# Fitting a nanobody to a bacterial glutaredoxin

How does a binder cover an oily patch that has charges around its rim? This site on bacterial glutaredoxin mixes nonpolar side chains, acidic and basic groups, and the backbone of a strand. Burying nonpolar surface is generally favorable, but any polar group that loses its water needs another partner.

Target sequence: MDPTLKAQFDETVKSHPIVLFMKGNALFPQCGFSARALQLLQPLGPVHTVDVLADPNVRQGIKDYSNWPTIPQVYIHGKFVGGSDILMELAERGELQDLVAAGGK

Starting nanobody (VHH): QLQLQESGPGLVKPSETLSLTCTVSGGPIDSGIYLWGWIRQPPGKGLEWIGHIFFVGLTKYNPSLENRVTISVDTSKNQFSLKLSSVTAADTAVYYCARFRRYYGGGSSLDYRGQGTLVTVSS

Computed backbone of the complex, before any changes:
Amino acid sequence: MDPTLKAQFDETVKSHPIVLFMKGNALFPQCGFSARALQLLQPLGPVHTVDVLADPNVRQGIKDYSNWPTIPQVYIHGKFVGGSDILMELAERGELQDLVAAGGK
Amino acid sequence: QLQLQESGPGLVKPSETLSLTCTVSGGPIDSGIYLWGWIRQPPGKGLEWIGHIFFVGLTKYNPSLENRVTISVDTSKNQFSLKLSSVTAADTAVYYCARFRRYYGGGSSLDYRGQGTLVTVSS
Repeated sequence: MDPTLKAQFDETVKSHPIVLFMKGNALFPQCGFSARALQLLQPLGPVHTVDVLADPNVRQGIKDYSNWPTIPQVYIHGKFVGGSDILMELAERGELQDLVAAGGK
Repeated sequence: QLQLQESGPGLVKPSETLSLTCTVSGGPIDSGIYLWGWIRQPPGKGLEWIGHIFFVGLTKYNPSLENRVTISVDTSKNQFSLKLSSVTAADTAVYYCARFRRYYGGGSSLDYRGQGTLVTVSS
């Protein structure tokens, strides 16, 4: 993996409580899974979005970075959590808000 | 080199709680691509899945054990644990901690397993 790109991802995921690598942006999501992930996250605080469609190197790079093959990808307090399916499960159990709040300590 | 190391008492009295810890080295526990769990093998029997935990706290347990089992994770120590309450002689087994790889289409598969530790339930 390109060391420069890895460093950029490290800084991005550590600099914001919630980071969402998605297809499209917050105004114009380009994929239903990306839109759902954003919808689940927005009530919990500011969501830093990265549009992987804007740069193919970012799209492939973030998959290599997480060792996860699909978009969207959610990072909370610098840790890779998963995609829209795990976010829906966490929200269903009432645990997603706690995960975002817990990293604030 | 990923390593999973079980620790805890090898002997537990009936009706008490079996408590084991798995220490993970050679890799972080706090990644969304893995589940961390426990399996056991009673003497002369097959492997039985006990349950697993996603590092954020989400658990799933074997329905036959779910009323007696608690799996916890401590990301700051890179550890996860098993508590099995109200044990009987039937809970005597070799206990293994394990890592499961998640797949994006659903499902998971056993990826790594510890050496195992024998826990005997006896008065």

Every structure and effect on binding described here comes from a computational model, and none is measured. Residues are numbered sequentially along each chain, not by an antibody scheme. Each design makes one substitution in the parent, meaning the best nanobody so far.

## The strand and its flanking helices and loop

The nanobody's CDR1 loop meets the target strand at Lys79 and Phe80. CDR2 lies over target Val81 and the helical residues Ile86, Leu90 and Leu99, while CDR3 reaches the target loop from Asn67 to Thr70.

Design 1. Binder Leu58 rests against target Glu89, Leu90 and Arg93. What does p.Leu58Glu do?

Prediction: The variant is far less likely to bind, by the model, and has no reliable placement. Glutamate could pair with Arg93, but a negative charge beside Glu89 and oily Leu90 probably costs more.

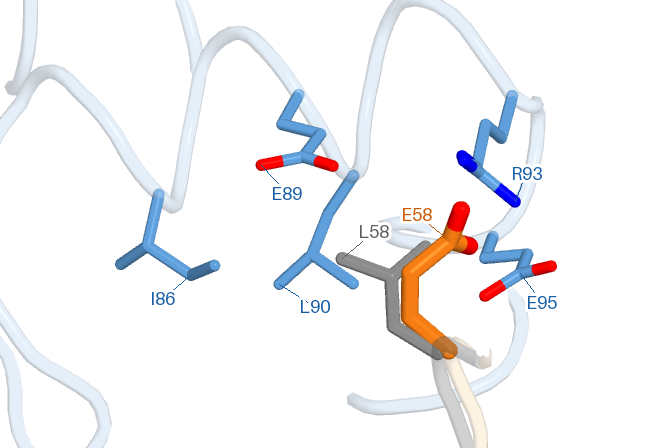
The p.Leu58Glu variant is laid onto the parent's pose, with the old side chain gray, the new one orange, and target residues including Glu89, Leu90 and Arg93 blue. These views use one predicted model apiece and draw its polar contacts as dashes; only those that persist from model to model count as bonds in the text.

Design 2. Binder Gly32 shares a backbone hydrogen bond with the backbone of target Phe80. How does p.Gly32Tyr fare?

Prediction: It is strongly disfavored by the calculation, which finds no convincing complex. Backbones this close may leave no room for a large side chain.

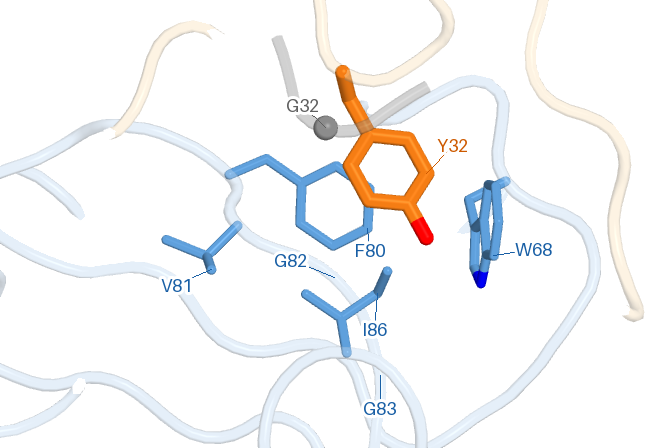
The p.Gly32Tyr site is shown with target Trp68, Phe80, Val81 and Gly82.

Design 3. Binder Asp30 lies against target Lys79 and forms a salt bridge with it. What follows from p.Asp30Ile?

Prediction: The substitution is predicted to destabilize the complex greatly, leaving its geometry uncertain. A branched hydrocarbon is presumably a poor neighbor for lysine's charged tip.

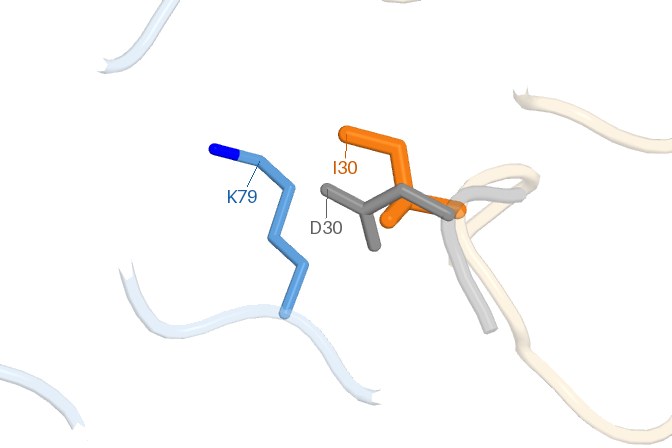
The substitution p.Asp30Ile appears beside target Lys79.

Design 4. Binder Arg102 touches target Trp68 and forms a salt bridge with Asp85. How does an aromatic ring, p.Arg102Tyr, compare?

Prediction: Binding is much less likely in the model, and no dependable pose emerges. Tyrosine could lie against tryptophan, but probably cannot replace a positive charge near Asp85.

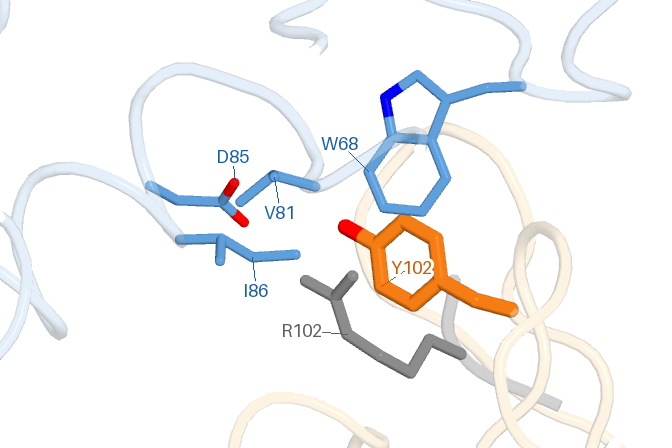
Target Trp68, Asp85 and Ile86 are drawn around p.Arg102Tyr.

Design 5. Binder Phe55 leans on target Lys79. What happens with p.Phe55Val?

Prediction: The calculation heavily disfavors it and cannot place the nanobody with confidence. Valine is also nonpolar, but may be too short to cover lysine's hydrocarbon stem.

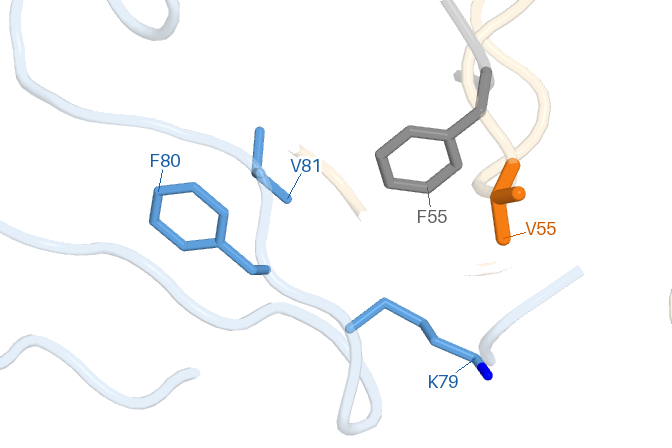
The p.Phe55Val site is shown with target Lys79, Phe80 and Val81.

Design 6. Binder Leu58 still meets target Glu89, Leu90 and Arg93. What about p.Leu58Phe?

Prediction: This design is disfavored by the calculation, though less severely than the glutamate variant, and its pose is uncertain. Nonpolar character alone seems insufficient, so leucine's shape probably matters too.

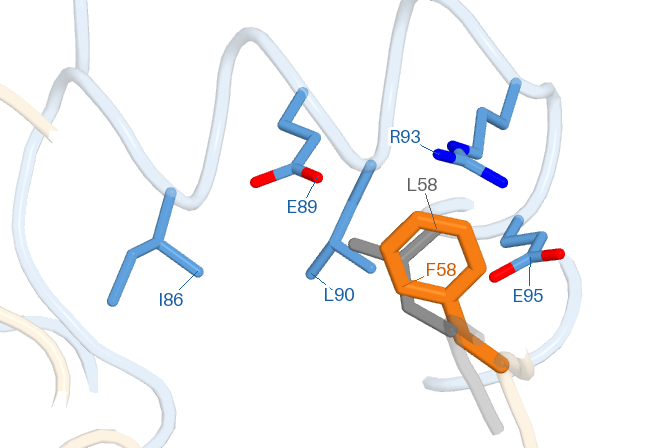
Target Glu89, Leu90 and Arg93 frame p.Leu58Phe.

Design 7. Binder Ile33 sits among target Asn67, Trp68 and Phe80. What is the effect of removing one carbon with p.Ile33Val?

Prediction: The change is predicted to stabilize the complex, and this design becomes the parent. Val33 keeps Asn67 and Phe80 but no longer touches Trp68. It may fit more easily, although the contacts alone do not explain the gain.

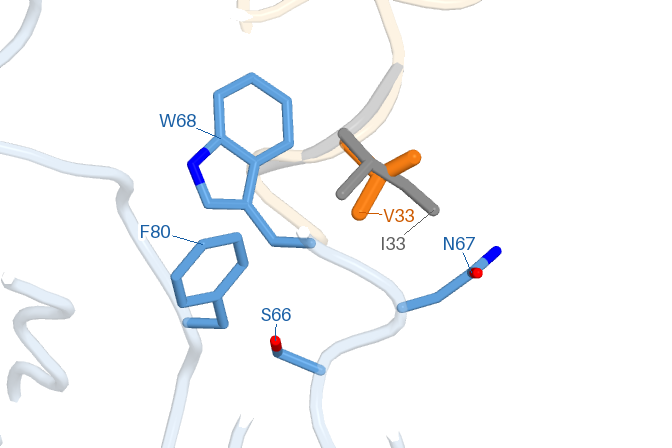
The substitution p.Ile33Val is shown with target Asn67, Trp68 and Phe80.

## Around target Lys79, Trp68 and Glu95

Design 8. The ring of binder Phe55 lies along target Lys79. How does p.Phe55Thr fare?

Prediction: The model makes binding far less likely and offers no trustworthy arrangement. Threonine and valine are both short and branched, which points to the missing ring more than to polarity.

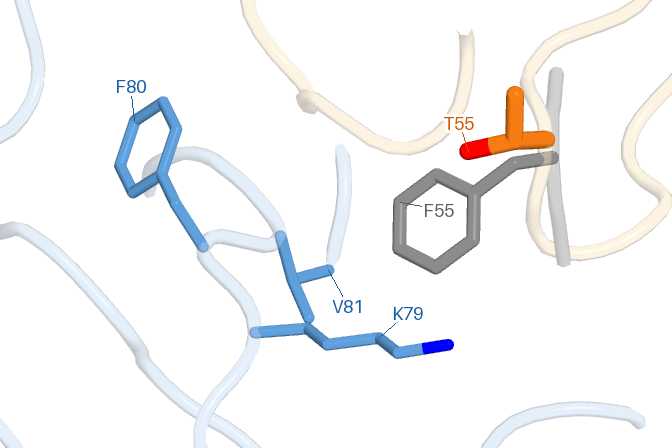
Target Lys79, Phe80 and Val81 accompany p.Phe55Thr.

Design 9. In this parent, binder Arg102 contacts target Trp68 without a salt bridge. What does p.Arg102Val do?

Prediction: It is strongly disfavored by the calculation, with no well-defined complex. Arginine's reach, or its attraction to the nearby acidic helix, may matter even without a direct ion pair.

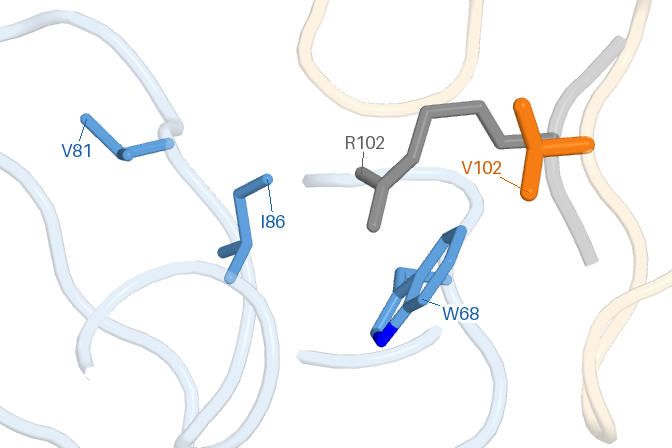
The p.Arg102Val variant is laid onto the parent's pose near target Trp68, Val81 and Ile86.

Design 10. Binder Asp30 pairs with target Lys79. How does its neutral counterpart, p.Asp30Asn, compare?

Prediction: A large destabilization is predicted, and the pose is unresolved. Because asparagine is nearly the same size, the lost charge is a plausible contributor.

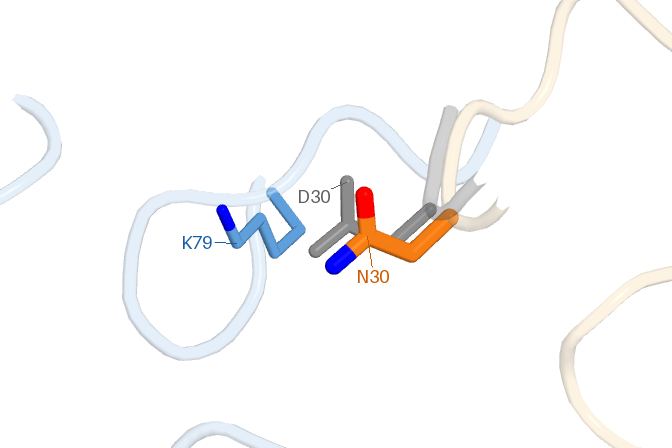
The substitution p.Asp30Asn is drawn with target Lys79.

Design 11. Binder Arg102 lies against target Trp68. What comes of offering another tryptophan through p.Arg102Trp?

Prediction: The variant is much less likely to bind, by the model, and finds no secure position. A broad ring apparently cannot stand in for a flexible, charged chain.

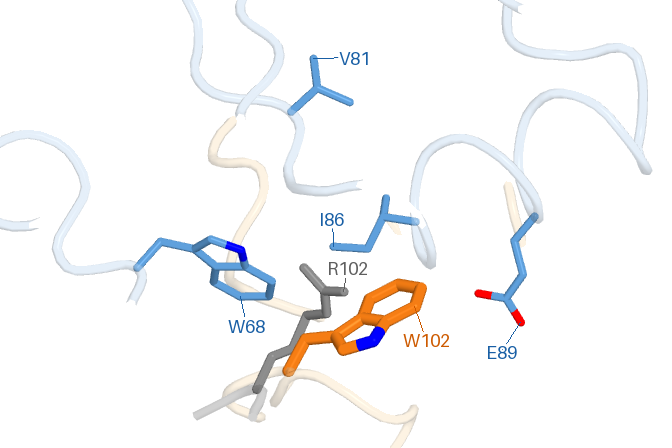
Target Trp68, Ile86 and Glu89 surround p.Arg102Trp.

Design 12. Binder Gly57 only grazes target Glu95. What does the added methyl of p.Gly57Ala change?

Prediction: The calculation is essentially indifferent, so the parent stays. Ala57 brushes target Leu90 and Glu95, and binder Phe55 gains contact with target Val81. These additions seem too marginal to matter.

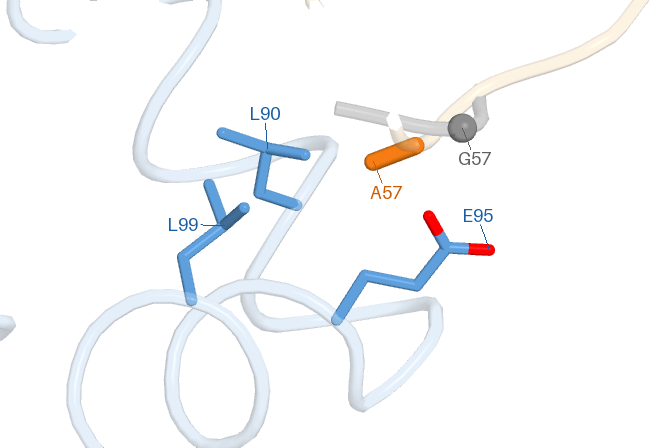
The p.Gly57Ala site is shown with target Leu90, Glu95 and Leu99.

Design 13. Binder Asp30 retains its salt bridge to target Lys79. What happens with p.Asp30Ser?

Prediction: It is disfavored by the calculation, though less sharply than isoleucine or asparagine. Ser30 still touches Lys79, without the ion pair. Charge seems useful in this parent, and serine's small size may soften its loss.

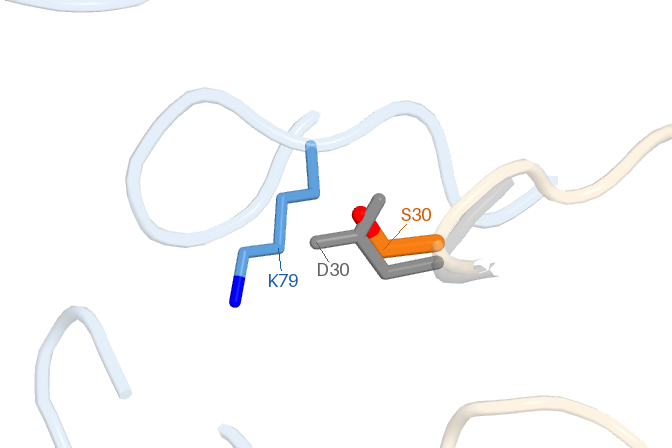
The substitution p.Asp30Ser appears next to target Lys79.

## The target loop and the charged rim

Design 14. Binder Tyr104 covers target Trp68, Pro69 and Thr70. How does p.Tyr104Pro fare?

Prediction: This variant is more likely to bind, by the model, and becomes the parent, carrying Val33 and Pro104. Proline touches the same loop residues. Elsewhere, binder Phe54 gains target Leu90, binder Arg102 gains target Ile86, and binder Leu58 trades target Glu89 for Glu95. Proline's restricted backbone may hold CDR3 in a suitable shape.

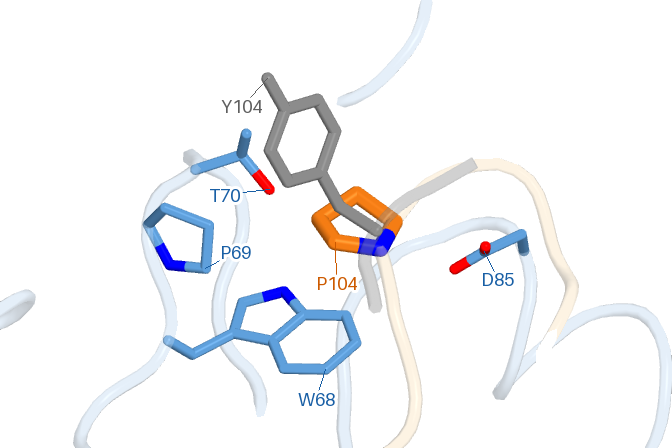
Target Trp68, Pro69 and Thr70 are drawn around p.Tyr104Pro.

Design 15. Binder Asp30 also pairs with target Lys79 in this parent. What does p.Asp30Ser do now?

Prediction: Modelled binding is about unchanged, and Asp30 is kept. Ser30 again touches Lys79 without a salt bridge. With Pro104 present, the interface may depend less on that pair, a reminder that a substitution's effect can vary with its parent.

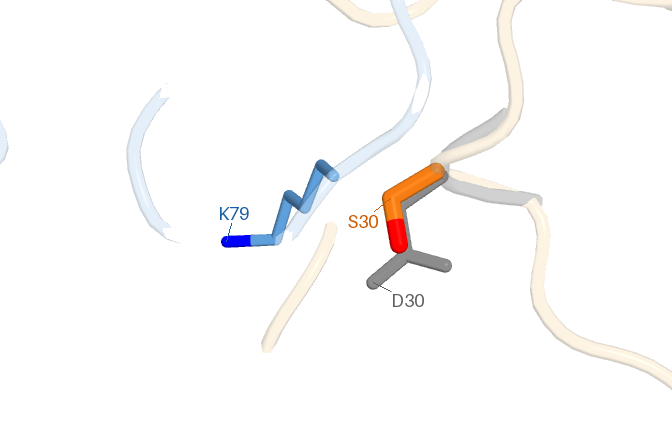
The substitution p.Asp30Ser is shown with target Lys79.

Design 16. The backbone of binder Gly105 hydrogen-bonds to target Asp85. What follows from p.Gly105Glu?

Prediction: It is neither favored nor disfavored by the calculation, and the parent stands. Glu105 makes no consistent target contact. Binder Leu58 returns from target Glu95 to Glu89, binder Phe54 loses target Leu90, and binder Arg102 loses a salt bridge to Glu89. These interactions appear dispensable or offset.

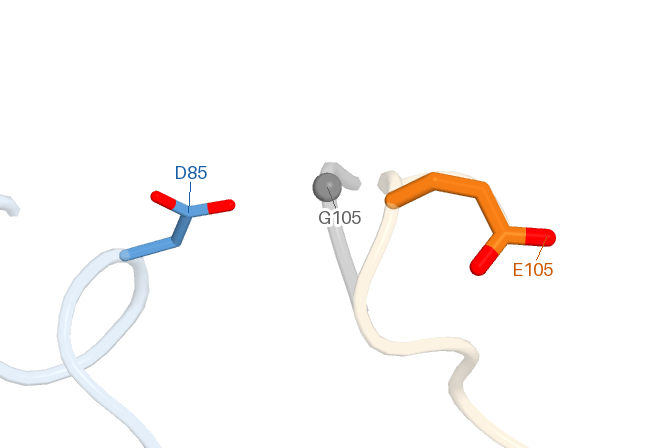
The p.Gly105Glu site is drawn with target Asp85.

Design 17. In the parent, binder Arg102 touches target Trp68 and Ile86 and pairs with Glu89. How does p.Arg102Leu compare?

Prediction: It is predicted to destabilize the complex severely, leaving no credible pose. Like tyrosine, valine and tryptophan, leucine offers nonpolar surface but lacks the long, positively charged chain that this position seems to need.

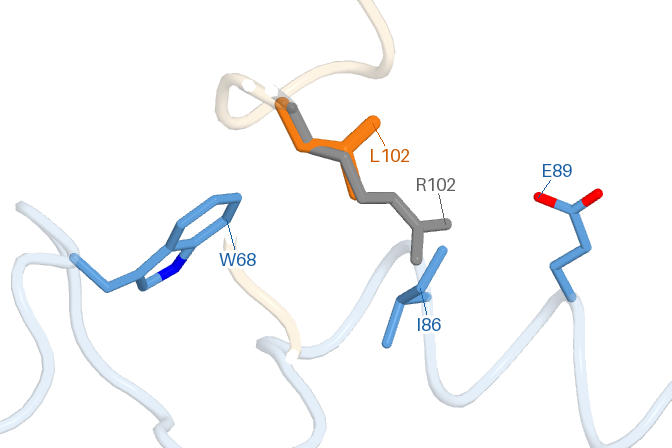
Target Trp68, Ile86 and Glu89 frame p.Arg102Leu.

## The strand at target Phe80 and Val81

Design 18. Binder Phe54 nestles against target Val81, Ile86 and Leu90. What does p.Phe54His do?

Prediction: It is favored by the calculation and joins Val33 and Pro104 in the parent. His54 gives up Leu90, keeps Val81 and Ile86, and hydrogen-bonds to the Val81 backbone. Binder Val33 gains target Asn67 relative to its immediate parent, and binder Phe55 gains target Phe80 and Val81. Binder Leu58, Arg102 and Gly105 lose their links to target Glu95, Glu89 and Asp85, respectively. The likely benefit is a ring that covers nonpolar surface while satisfying a backbone polar group.

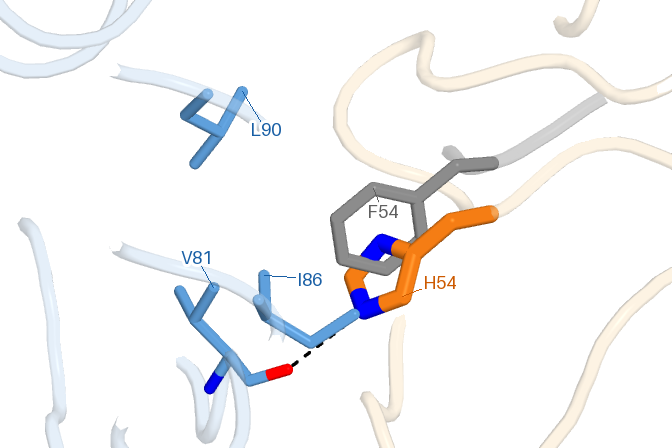
The substitution p.Phe54His is shown with target Val81, Ile86 and Leu90.

Design 19. Binder Gly32 still bonds backbone to backbone with target Phe80. What happens with p.Gly32Asn?

Prediction: The variant is far less likely to bind, by the model. Asn32 touches target Phe80, Val81 and Gly82, but the backbone bond disappears. Binder Val33 loses target Trp68 and Phe80, both of which it touches in this parent, and binder His54 no longer nestles against target Val81. As with tyrosine, the added side chain probably wedges CDR1 away from the strand.

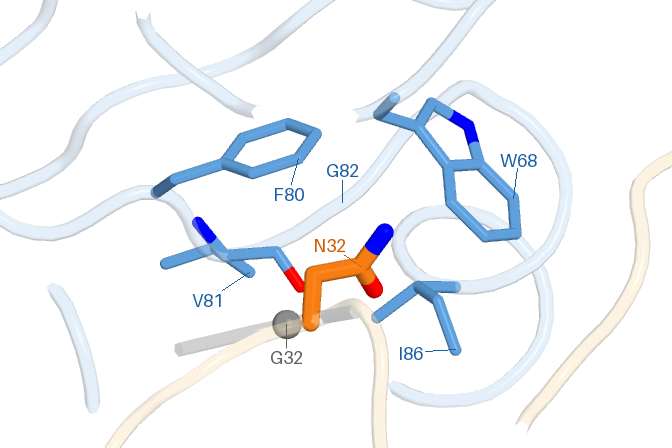
Target Phe80, Val81 and Gly82 are drawn around p.Gly32Asn.

## The whole interface

The best nanobody overall is design 18, which combines p.Ile33Val, p.Phe54His and p.Tyr104Pro. By the model, it is far more likely to bind than the start, and its interface is predicted with confidence.

Final sequence: QLQLQESGPGLVKPSETLSLTCTVSGGPIDSGVYLWGWIRQPPGKGLEWIGHIHFVGLTKYNPSLENRVTISVDTSKNQFSLKLSSVTAADTAVYYCARFRRYPGGGSSLDYRGQGTLVTVSS

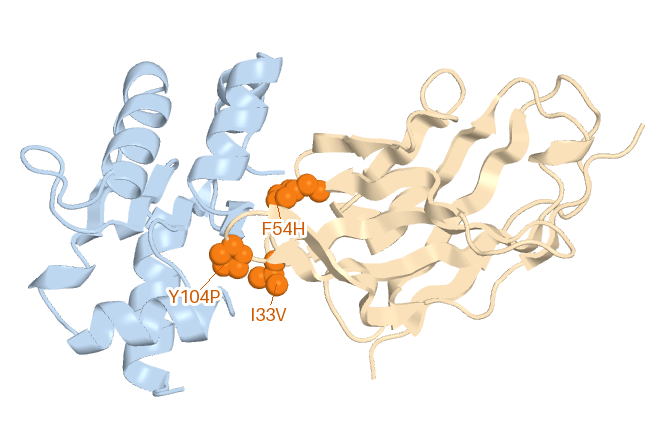
The final complex shows the target in pale blue and the binder in pale orange, with the changed side chains Val33, His54 and Pro104 as orange spheres.

Along the target strand, the predictions favor a close approach with the backbone's hydrogen bonds satisfied. Binder Gly32 bonds to target Phe80, binder His54 bonds to target Val81, and a compact valine suits binder position 33. Target Lys79 is best served by the ring of binder Phe55 and the charge of binder Asp30, although serine is tolerated at 30 once Pro104 is present.

Against the helices, the predictions favor leucine at binder position 58 and a long, positive arginine at 102, which ends up touching target Trp68 and Ile86 and pairing with Asp85. Against the target loop, they prefer proline to tyrosine at binder position 104. Binder Val56, Thr59 and Arg101 also make contacts but are untested, while positions 57 and 105 each tolerate the one substitution tried.

The predictions argue against added bulk at binder position 32, short branched side chains at 55, an acid or aromatic ring at 58, isoleucine or asparagine at 30, and uncharged aliphatic or aromatic replacements for Arg102.